Interface mutations in a designed minibinder against the ribosomal protein bS18-alanine N-acetyltransferase

A tryptophan exposed on a loop was the most distinctive feature of the chosen site on [Ribosomal protein bS18]-alanine N-acetyltransferase from Actinomycetota, an enzyme that acetylates the N-terminal alanine of a ribosomal protein. Around this broad aromatic surface lay acidic helix residues, the edges of several strands, and a second loop carrying two neighboring tyrosines and a proline. The site therefore offered a binder both greasy and charged surfaces. The binder was a 93-residue helical minibinder with a flexible C-terminal tail.

Target sequence: MMITYRNLTLVDAIAIFELEKEIFGKHAWTLAQVKEELSGSRRLYLGALDDENIVGYAGIAANGESADIHNVAVHGNYRRQGIARRLIARLERWAKDQGAQFALLEMRVGNDEALPLYRSLGYQEISQRKDYYAPGIDAIVMKKELARDGHDS

Starting binder sequence: MTEDEARERLEKSEDFRELYEIVKEFARKYGIEFAEEIIEEKDGSLDAAISLIKDIQKQPNAKELVAELFGKLTERRRALYEKLKRMRYRRHI

Computed backbone of the complex, before any changes:
Amino acid sequence: MMITYRNLTLVDAIAIFELEKEIFGKHAWTLAQVKEELSGSRRLYLGALDDENIVGYAGIAANGESADIHNVAVHGNYRRQGIARRLIARLERWAKDQGAQFALLEMRVGNDEALPLYRSLGYQEISQRKDYYAPGIDAIVMKKELARDGHDS
Amino acid sequence: MTEDEARERLEKSEDFRELYEIVKEFARKYGIEFAEEIIEEKDGSLDAAISLIKDIQKQPNAKELVAELFGKLTERRRALYEKLKRMRYRRHI
């Protein structure tokens, strides 16, 4: 089945909220949080669709020289099909177009599923943040250079 | 200790509960966008506290709002506010 990709807006908030609940259960973003993310300035949210159903999404915000990946989520039935990679690649391209030179993200220390994915995409751990998710639950911060020699081309 | 256990322990603490009630009061008093939806969906949770604090910090008059809010907090609860302000709730598959 062919997966298509498109921008998400507030019109998609309920669909994203329902996908969040299916993926993350009680740890899903609230509808209010989804609306806040979709309505923020200098950011892009992308959906991955199977037919008309959103089966994955990701978001990024640009802030000067850096861009922050906010979330990447793919429905369990659609994982390991390269969907997250394609979402991230499109976010990175958008960030470069916004003038960002680096992409940054945070994930929980011990996230054995996401860490190999980002390493394979060229991200490197640069620091940790204590108590980022909860007391004693730290994050690692990963970084990737987006604009190396592109201006020479 | 798991993330769920750590979150539950914090959410049960007196400092968190007292801080959350004051943050909630301020979010309502000043009409913070999405506050009622956040409260309705996850009242009393770490997620709600993080979201409301983030939204307070985004206000044009955030400095004044935080000063007023801090006037109602003990030093220990002010420190907790600062910790929560740095937290994010972001996930990667």

Every structure and every outcome below was computed, with binding judged from a model's own view of the interface and never measured in a laboratory. In each round, mutations were made in the best design so far, called the parent. The model had no reliable placement for the starting design, so the earliest rounds had no parent contacts to compare.

The first round combined Phe34His, in a loop, with Arg90Leu, in the C-terminal tail. Phe34His/Arg90Leu against the target: no effect predicted, and the parent was kept. In the new model, Leu90 packed against the target's Tyr133 and its backbone hydrogen-bonded to Trp29, while His34 held no lasting contact. Leucine probably suited the aromatic surface, but that did not lift the prediction.

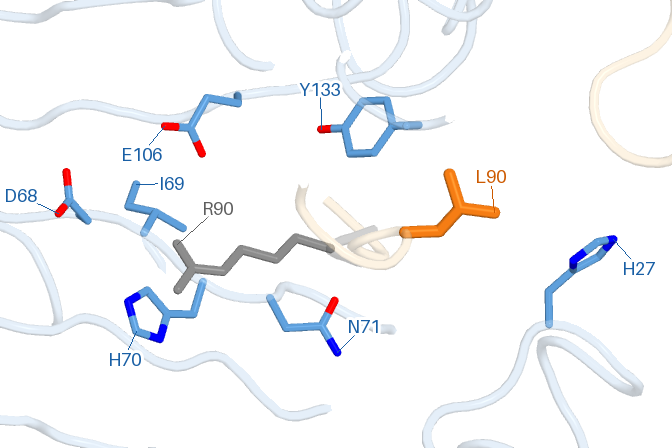
Close-up of Arg90Leu, with the old side chain in gray, the new one in orange and target residues including His27, His70, Glu106 and Tyr133 in blue. Each close-up shows one of several predicted models, with close polar atoms joined by dashes; the discussion ignores those that don't recur across predictions.

The next round took Glu3Arg in helix 1 together with Arg90Ser and Arg91Pro in the tail. With Glu3Arg/Arg90Ser/Arg91Pro logged, predicted affinity for the target worsened, and the parent stayed. Neither model was placed reliably, so no contact explains the loss. Two positive charges had left the tail, which may have mattered beside an acidic site.

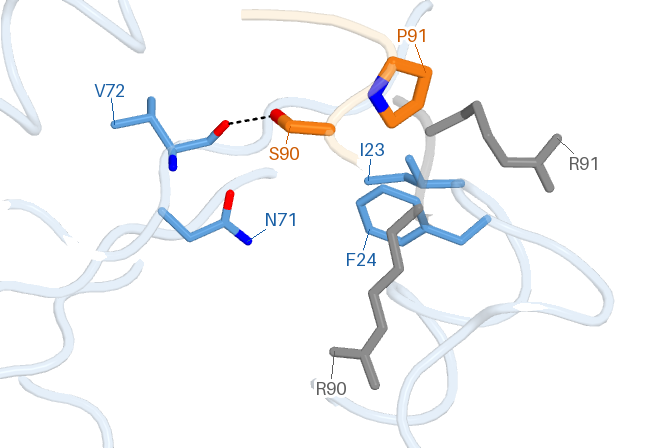
Close-up of Arg91Pro and Arg90Ser, with the old binder laid onto the new pose and the target's Ile23, Phe24, Asn71 and Val72 drawn.

Ala6Trp in helix 1, Ile38Trp in helix 3 and Asp55Arg in helix 4 came next. Placed in the parent, they were predicted to shift binding unfavorably, and they were dropped. Again no trustworthy pose existed before or after. Two bulky tryptophans may have been hard to accommodate, but the models cannot show where.

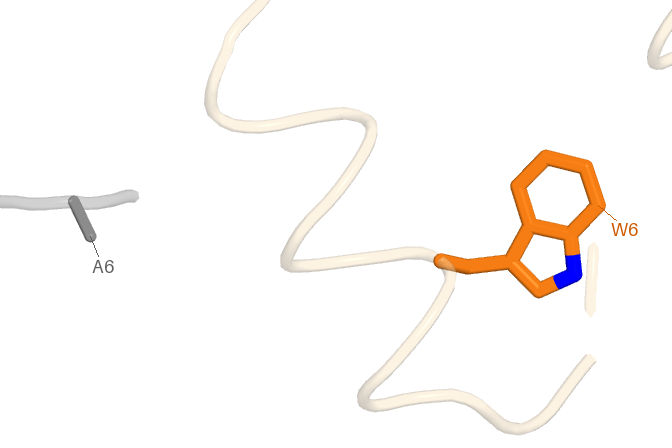
Close-up of Ala6Trp, with the old binder laid onto the new pose and no target residue close enough to be drawn.

Two helical positions changed in the following round, Glu37Leu in helix 3 and Arg86Lys in helix 6. Glu37Leu/Arg86Lys against the target: unfavorable, by prediction, so the parent was unchanged. Arg86Lys kept its positive charge, whereas Glu37Leu exchanged an acid for a greasy side chain. With no dependable pose on either side, the loss could not be assigned to either one.

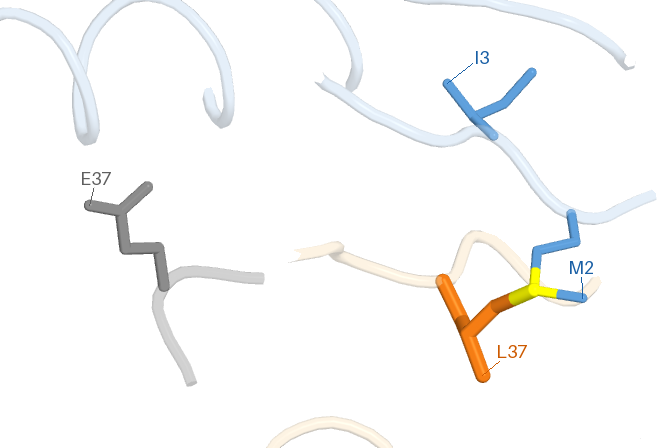
Close-up of Glu37Leu, with the old binder laid onto the new pose and the target's Met2 and Ile3 drawn.

Asp4Glu in helix 1 was then paired with Arg88Ala in the tail. With this pair logged, predicted affinity improved, and the double mutant became the parent. The model now showed Glu4 in a salt bridge with the target's Lys26. Ala88 packed on Tyr132, and the two residues hydrogen-bonded backbone to backbone. A small side chain may have let the tail lie close to the tyrosine, though the pair was not separated.

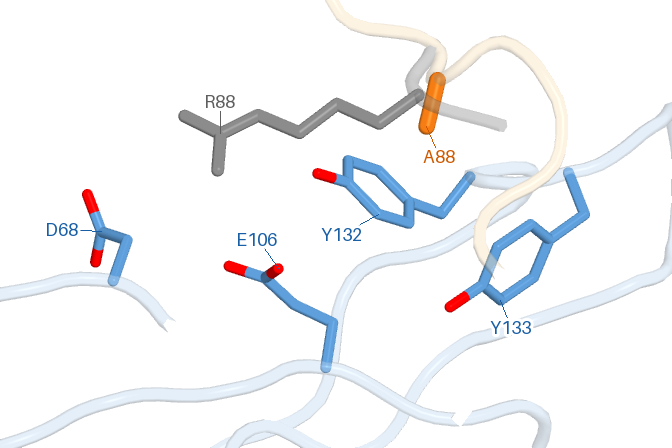
Close-up of Arg88Ala, with the target's Asp68, Glu106, Tyr132 and Tyr133 drawn.

The new parent received Arg76Lys and Arg86Asn in helix 6 and His92Lys in the tail. Together they were predicted to shift binding favorably, and all three were carried forward. Residue 76 touched nothing steadily, and residue 86 only grazed Tyr132 in either form. His92 had packed on the target's Asn71; Lys92 instead packed on Ile69, Leu105 and Glu106, and its side chain hydrogen-bonded to the backbone of Ile69. A longer, positively charged chain plausibly suited this partly acidic strand edge.

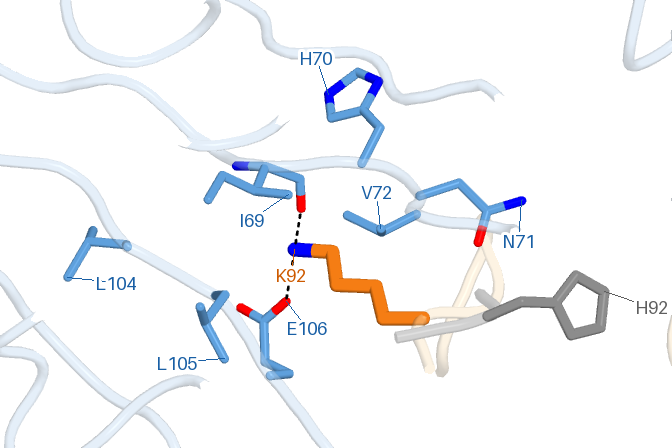
Close-up of His92Lys, with target residues including Ile69, His70, Asn71 and Glu106 drawn.

Asp55Met in helix 4 was next combined with Arg90Leu. Asp55Met/Arg90Leu against the target: strongly unfavorable in the prediction, and the parent remained. Asp55 had sat near the target's Glu36, like charge facing like. Arg90 had packed on Trp29, Glu37 and His70 of the target and formed a salt bridge with that Glu37. The mutant had no dependable pose, so its new contacts were unknown; loss of the salt bridge may have contributed.

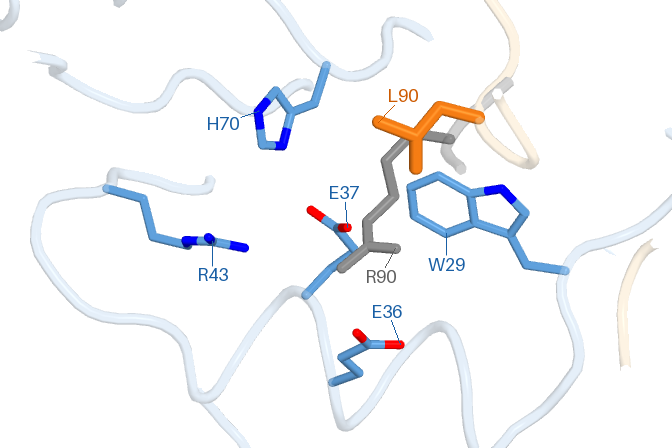
Close-up of Arg90Leu, with the target's Trp29, Glu36, Glu37, Arg43 and His70 drawn.

Arg90Leu returned beside Phe34Asn in the loop and Ala79Lys in helix 6. With the three logged, predicted affinity worsened, and none was kept. Leu90 still packed on the target's Trp29 and Glu37 and gained Gln33, but lost His70 and the salt bridge. Phe34 had packed on Lys35 and Glu36, while Asn34 held nothing steadily; residue 79 was free of the target throughout. The binder's Glu37 also lost a salt bridge with Lys35, so fewer charge pairs may explain the drop.

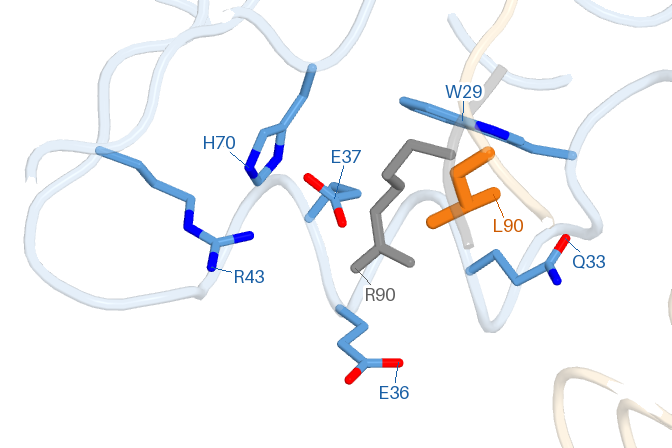
Close-up of Arg90Leu, with target residues including Trp29, Gln33, Glu36, Glu37 and His70 drawn.

Val23Leu in helix 2 accompanied Arg90Leu in the round after. Placed in the parent, the pair was predicted to shift binding very unfavorably, and the parent held. Val23 had made no steady contact, and the mutant's pose could not be trusted. The contacts therefore gave no firm reason for so large a fall.

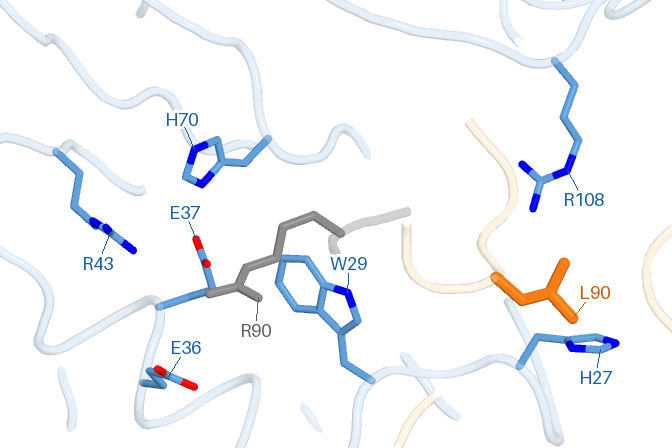
Close-up of Arg90Leu, with the variant laid onto the earlier design's pose and target residues including Trp29, Glu36, Glu37, His70 and Arg108 drawn.

Phe70Glu in helix 5 was the next partner for Arg90Leu. Phe70Glu/Arg90Leu against the target: favorable, as predicted by the model, and both became part of the parent. Leu90 made the same contacts as two rounds before, on Trp29, Gln33 and Glu37, so these alone cannot account for the gain. Residue 70 touched no target residue steadily, and Lys83 lost its salt bridge with Asp131. One possibility is that removing an exposed greasy ring helped the binder itself.

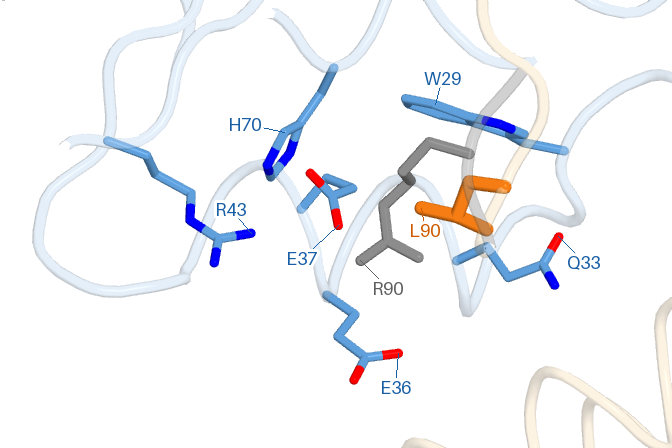
Close-up of Arg90Leu, with target residues including Trp29, Gln33, Glu36, Glu37 and His70 drawn.

Leu10Val in helix 1 and Asp47Glu in helix 4 followed. With both logged, predicted affinity worsened greatly, and the parent was retained. Val10 packed on the target's Pro135 just as Leu10 had. Glu47 even gained packing and a hydrogen bond with Gln33, which Asp47 had only grazed, although Leu90 moved off that residue. The listed contacts do not explain the scale of the loss.

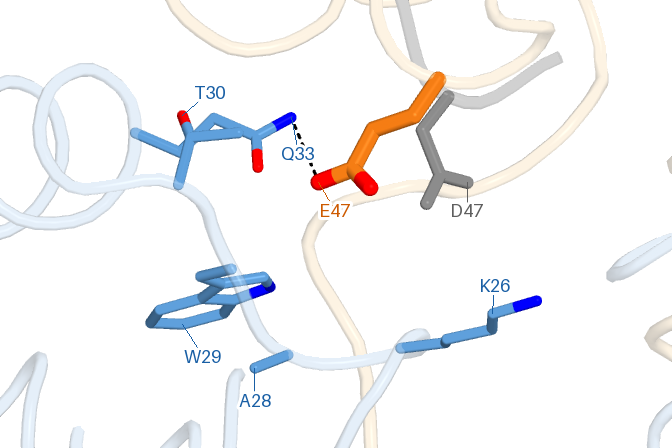
Close-up of Asp47Glu, with the target's Lys26, Ala28, Trp29, Thr30 and Gln33 drawn.

Glu41Gly in helix 3 was joined by Arg77Gln in helix 6. Placed in the parent, they were predicted to shift binding far in the unfavorable direction and were discarded. Glu41 had packed on the target's Thr30, while Arg77 had no steady partner. The mutant had no reliable pose. Glycine has no side chain to pack and tends to loosen a helix, a likely but unisolated cause.

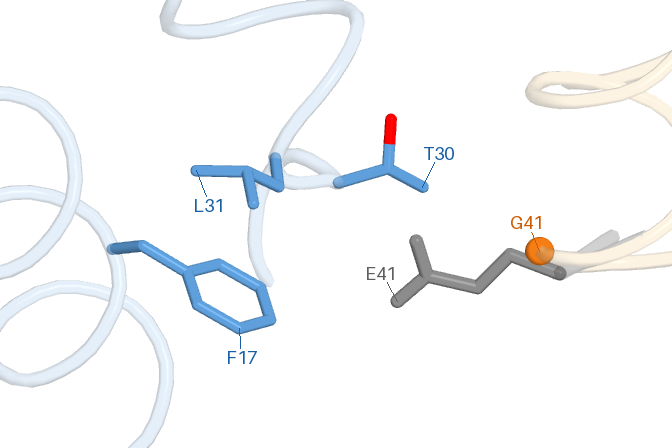
Close-up of Glu41Gly, with the target's Phe17, Thr30 and Leu31 drawn.

Ala6Lys in helix 1 and Phe34Leu in the loop were tried together. Ala6Lys/Phe34Leu against the target: markedly unfavorable by prediction, leaving the parent as it was. Ala6 had rested on Pro135, and Phe34 on Ala32 and Glu36; no dependable pose remained afterward. A long charged chain was probably a poor substitute for a small one against proline, though Phe34Leu may share the blame.

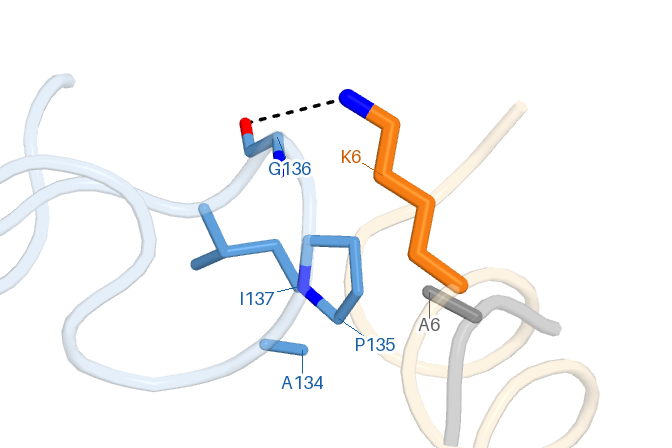
Close-up of Ala6Lys, with the target's Ala134, Pro135, Gly136 and Ile137 drawn.

Three conservative mutations came next: Arg9Lys in helix 1, Asp15Glu in helix 2 and Lys54Arg in helix 4. With these logged, predicted affinity was maintained, and the parent did not change. None of the three positions touched the target steadily in either form, and each kept its charge, which fits the flat result. Backbone hydrogen bonds from Asn86 to Arg129 and from Ile93 to Tyr133 appeared without changing the outcome.

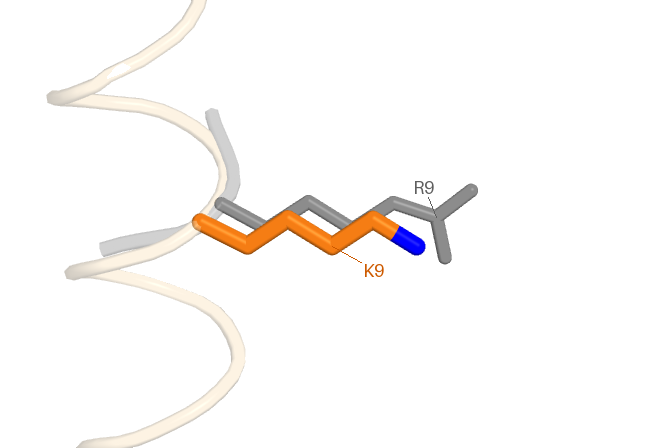
Close-up of Arg9Lys, with no target residue close enough to be drawn.

Arg17Lys in helix 2, Lys54Arg and Asp55Met were then combined. Placed in the parent, they were predicted to shift binding favorably, and all three were carried forward. Residues 17 and 54 remained clear of the target. Asp55 had again faced Glu36 with like charge, whereas Met55 merely brushed it. Relief of that repulsion is a reasonable inference, although Asp55Met had also been part of a losing pair.

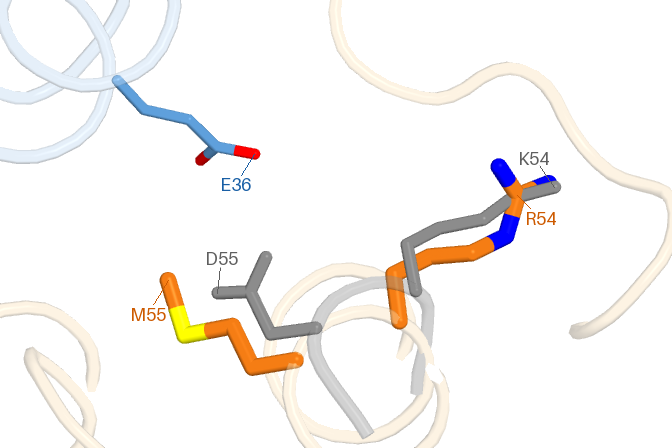
Close-up of Asp55Met and Lys54Arg, with the target's Glu36 drawn.

Arg9Lys reappeared, this time with Phe34Asn. Arg9Lys/Phe34Asn against the target: favorable in the model's estimate, and the pair entered the parent. Asn34 packed on Ala32 as Phe34 had, and residue 9 still touched nothing steadily. New packing appeared elsewhere, from the binder's Glu37 to Thr30 and from Leu46 to Ala134. A polar side chain may simply have suited this exposed loop, but the direct contacts do not settle it.

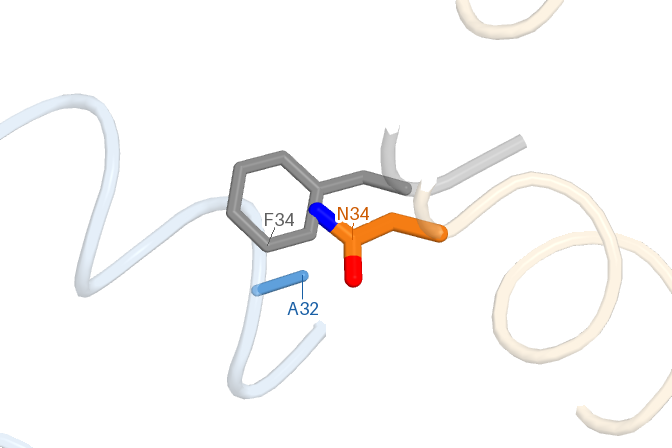
Close-up of Phe34Asn, with the target's Ala32 drawn.

Leu10Ile in helix 1 was coupled with Arg91Tyr in the tail. With the two logged, predicted affinity worsened severely, and the parent stood. Ile10 still packed on Pro135. Arg91 had packed on and hydrogen-bonded to the target's His70, whereas Tyr91 only skimmed Trp29, His70 and Tyr133. The lost hydrogen bond probably hurt, as may the one lost between the binder's Glu37 and Thr30.

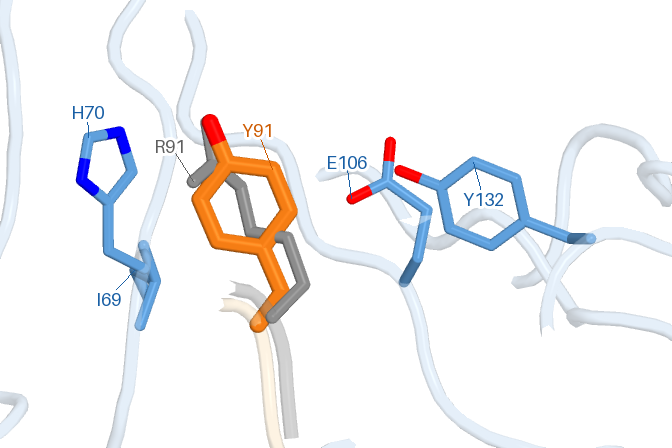
Close-up of Arg91Tyr, with the target's Ile69, His70, Glu106 and Tyr132 drawn.

The last round brought Glu37Asp in helix 3 with Tyr89Gly and Lys92Thr in the tail. Placed in the parent, they were predicted to shift binding very unfavorably, and the parent was kept. Asp37 retained packing on Ala32 but lost its hydrogen bonds to Thr30 and to the backbone of Leu31 and Ala32. Gly89 lost Tyr89's hydrogen bond to Glu36. Thr92 lost Lys92's salt bridge with Glu20 and its packing on Phe24, Ala28 and Trp29. All three side chains became shorter, a plausible shared cause.

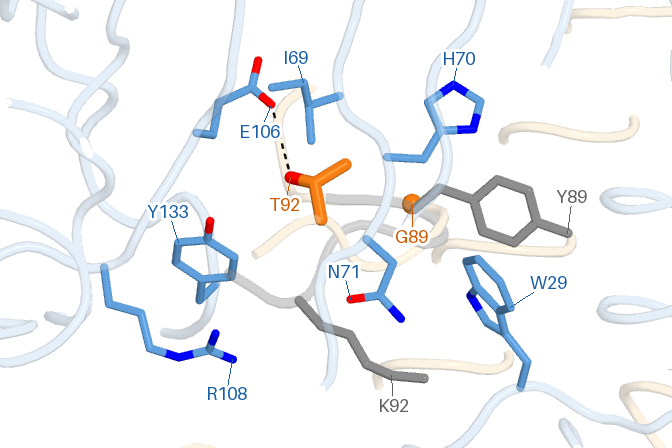
Close-up of Lys92Thr and Tyr89Gly, with target residues including Trp29, His70, Glu106, Arg108 and Tyr133 drawn.

The best design overall was therefore the parent formed by Arg9Lys/Phe34Asn, predicted to bind far better than the starting design and now placed confidently by the model.

Final binder sequence: MTEEEAREKLEKSEDFKELYEIVKEFARKYGIENAEEIIEEKDGSLDAAISLIRMIQKQPNAKELVAELEGKLTEKRRALYEKLKNMAYLRKI

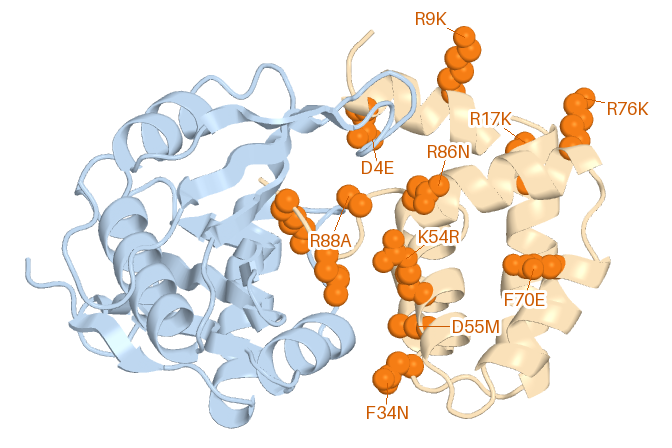
The whole final complex, with the target in pale blue, the binder in pale orange and the side chains that differ from the start shown as orange spheres.

Taken together, the predictions favored a binder that laid its tail along the target's strands and braced helices 1, 3 and 4 against the surrounding loops and helix. In the tail, position 92 favored a long, positive side chain that could reach Glu20, and position 91 an arginine able to hydrogen-bond to His70; proline and tyrosine there both appeared in losing sets. Position 88 favored a small residue beside Tyr132 and Tyr133. Leucine at 90 packed on Trp29, but its results depended on its companions, so it was no guarantee.

In the helices, an acid as long as glutamate was favored at position 37, where leucine and aspartate both fell in mixed sets. Glu3 and Glu4 paired with Arg108 and Lys26, Lys58 with Glu36, and Leu10 covered Pro135. The predictions advised against negative charge at position 55 near Glu36, a long charged chain at position 6, and glycine at position 41, each with the doubt that other mutations came along. Arg7 still lay near the like-charged Arg108, an unresolved weakness in the final model.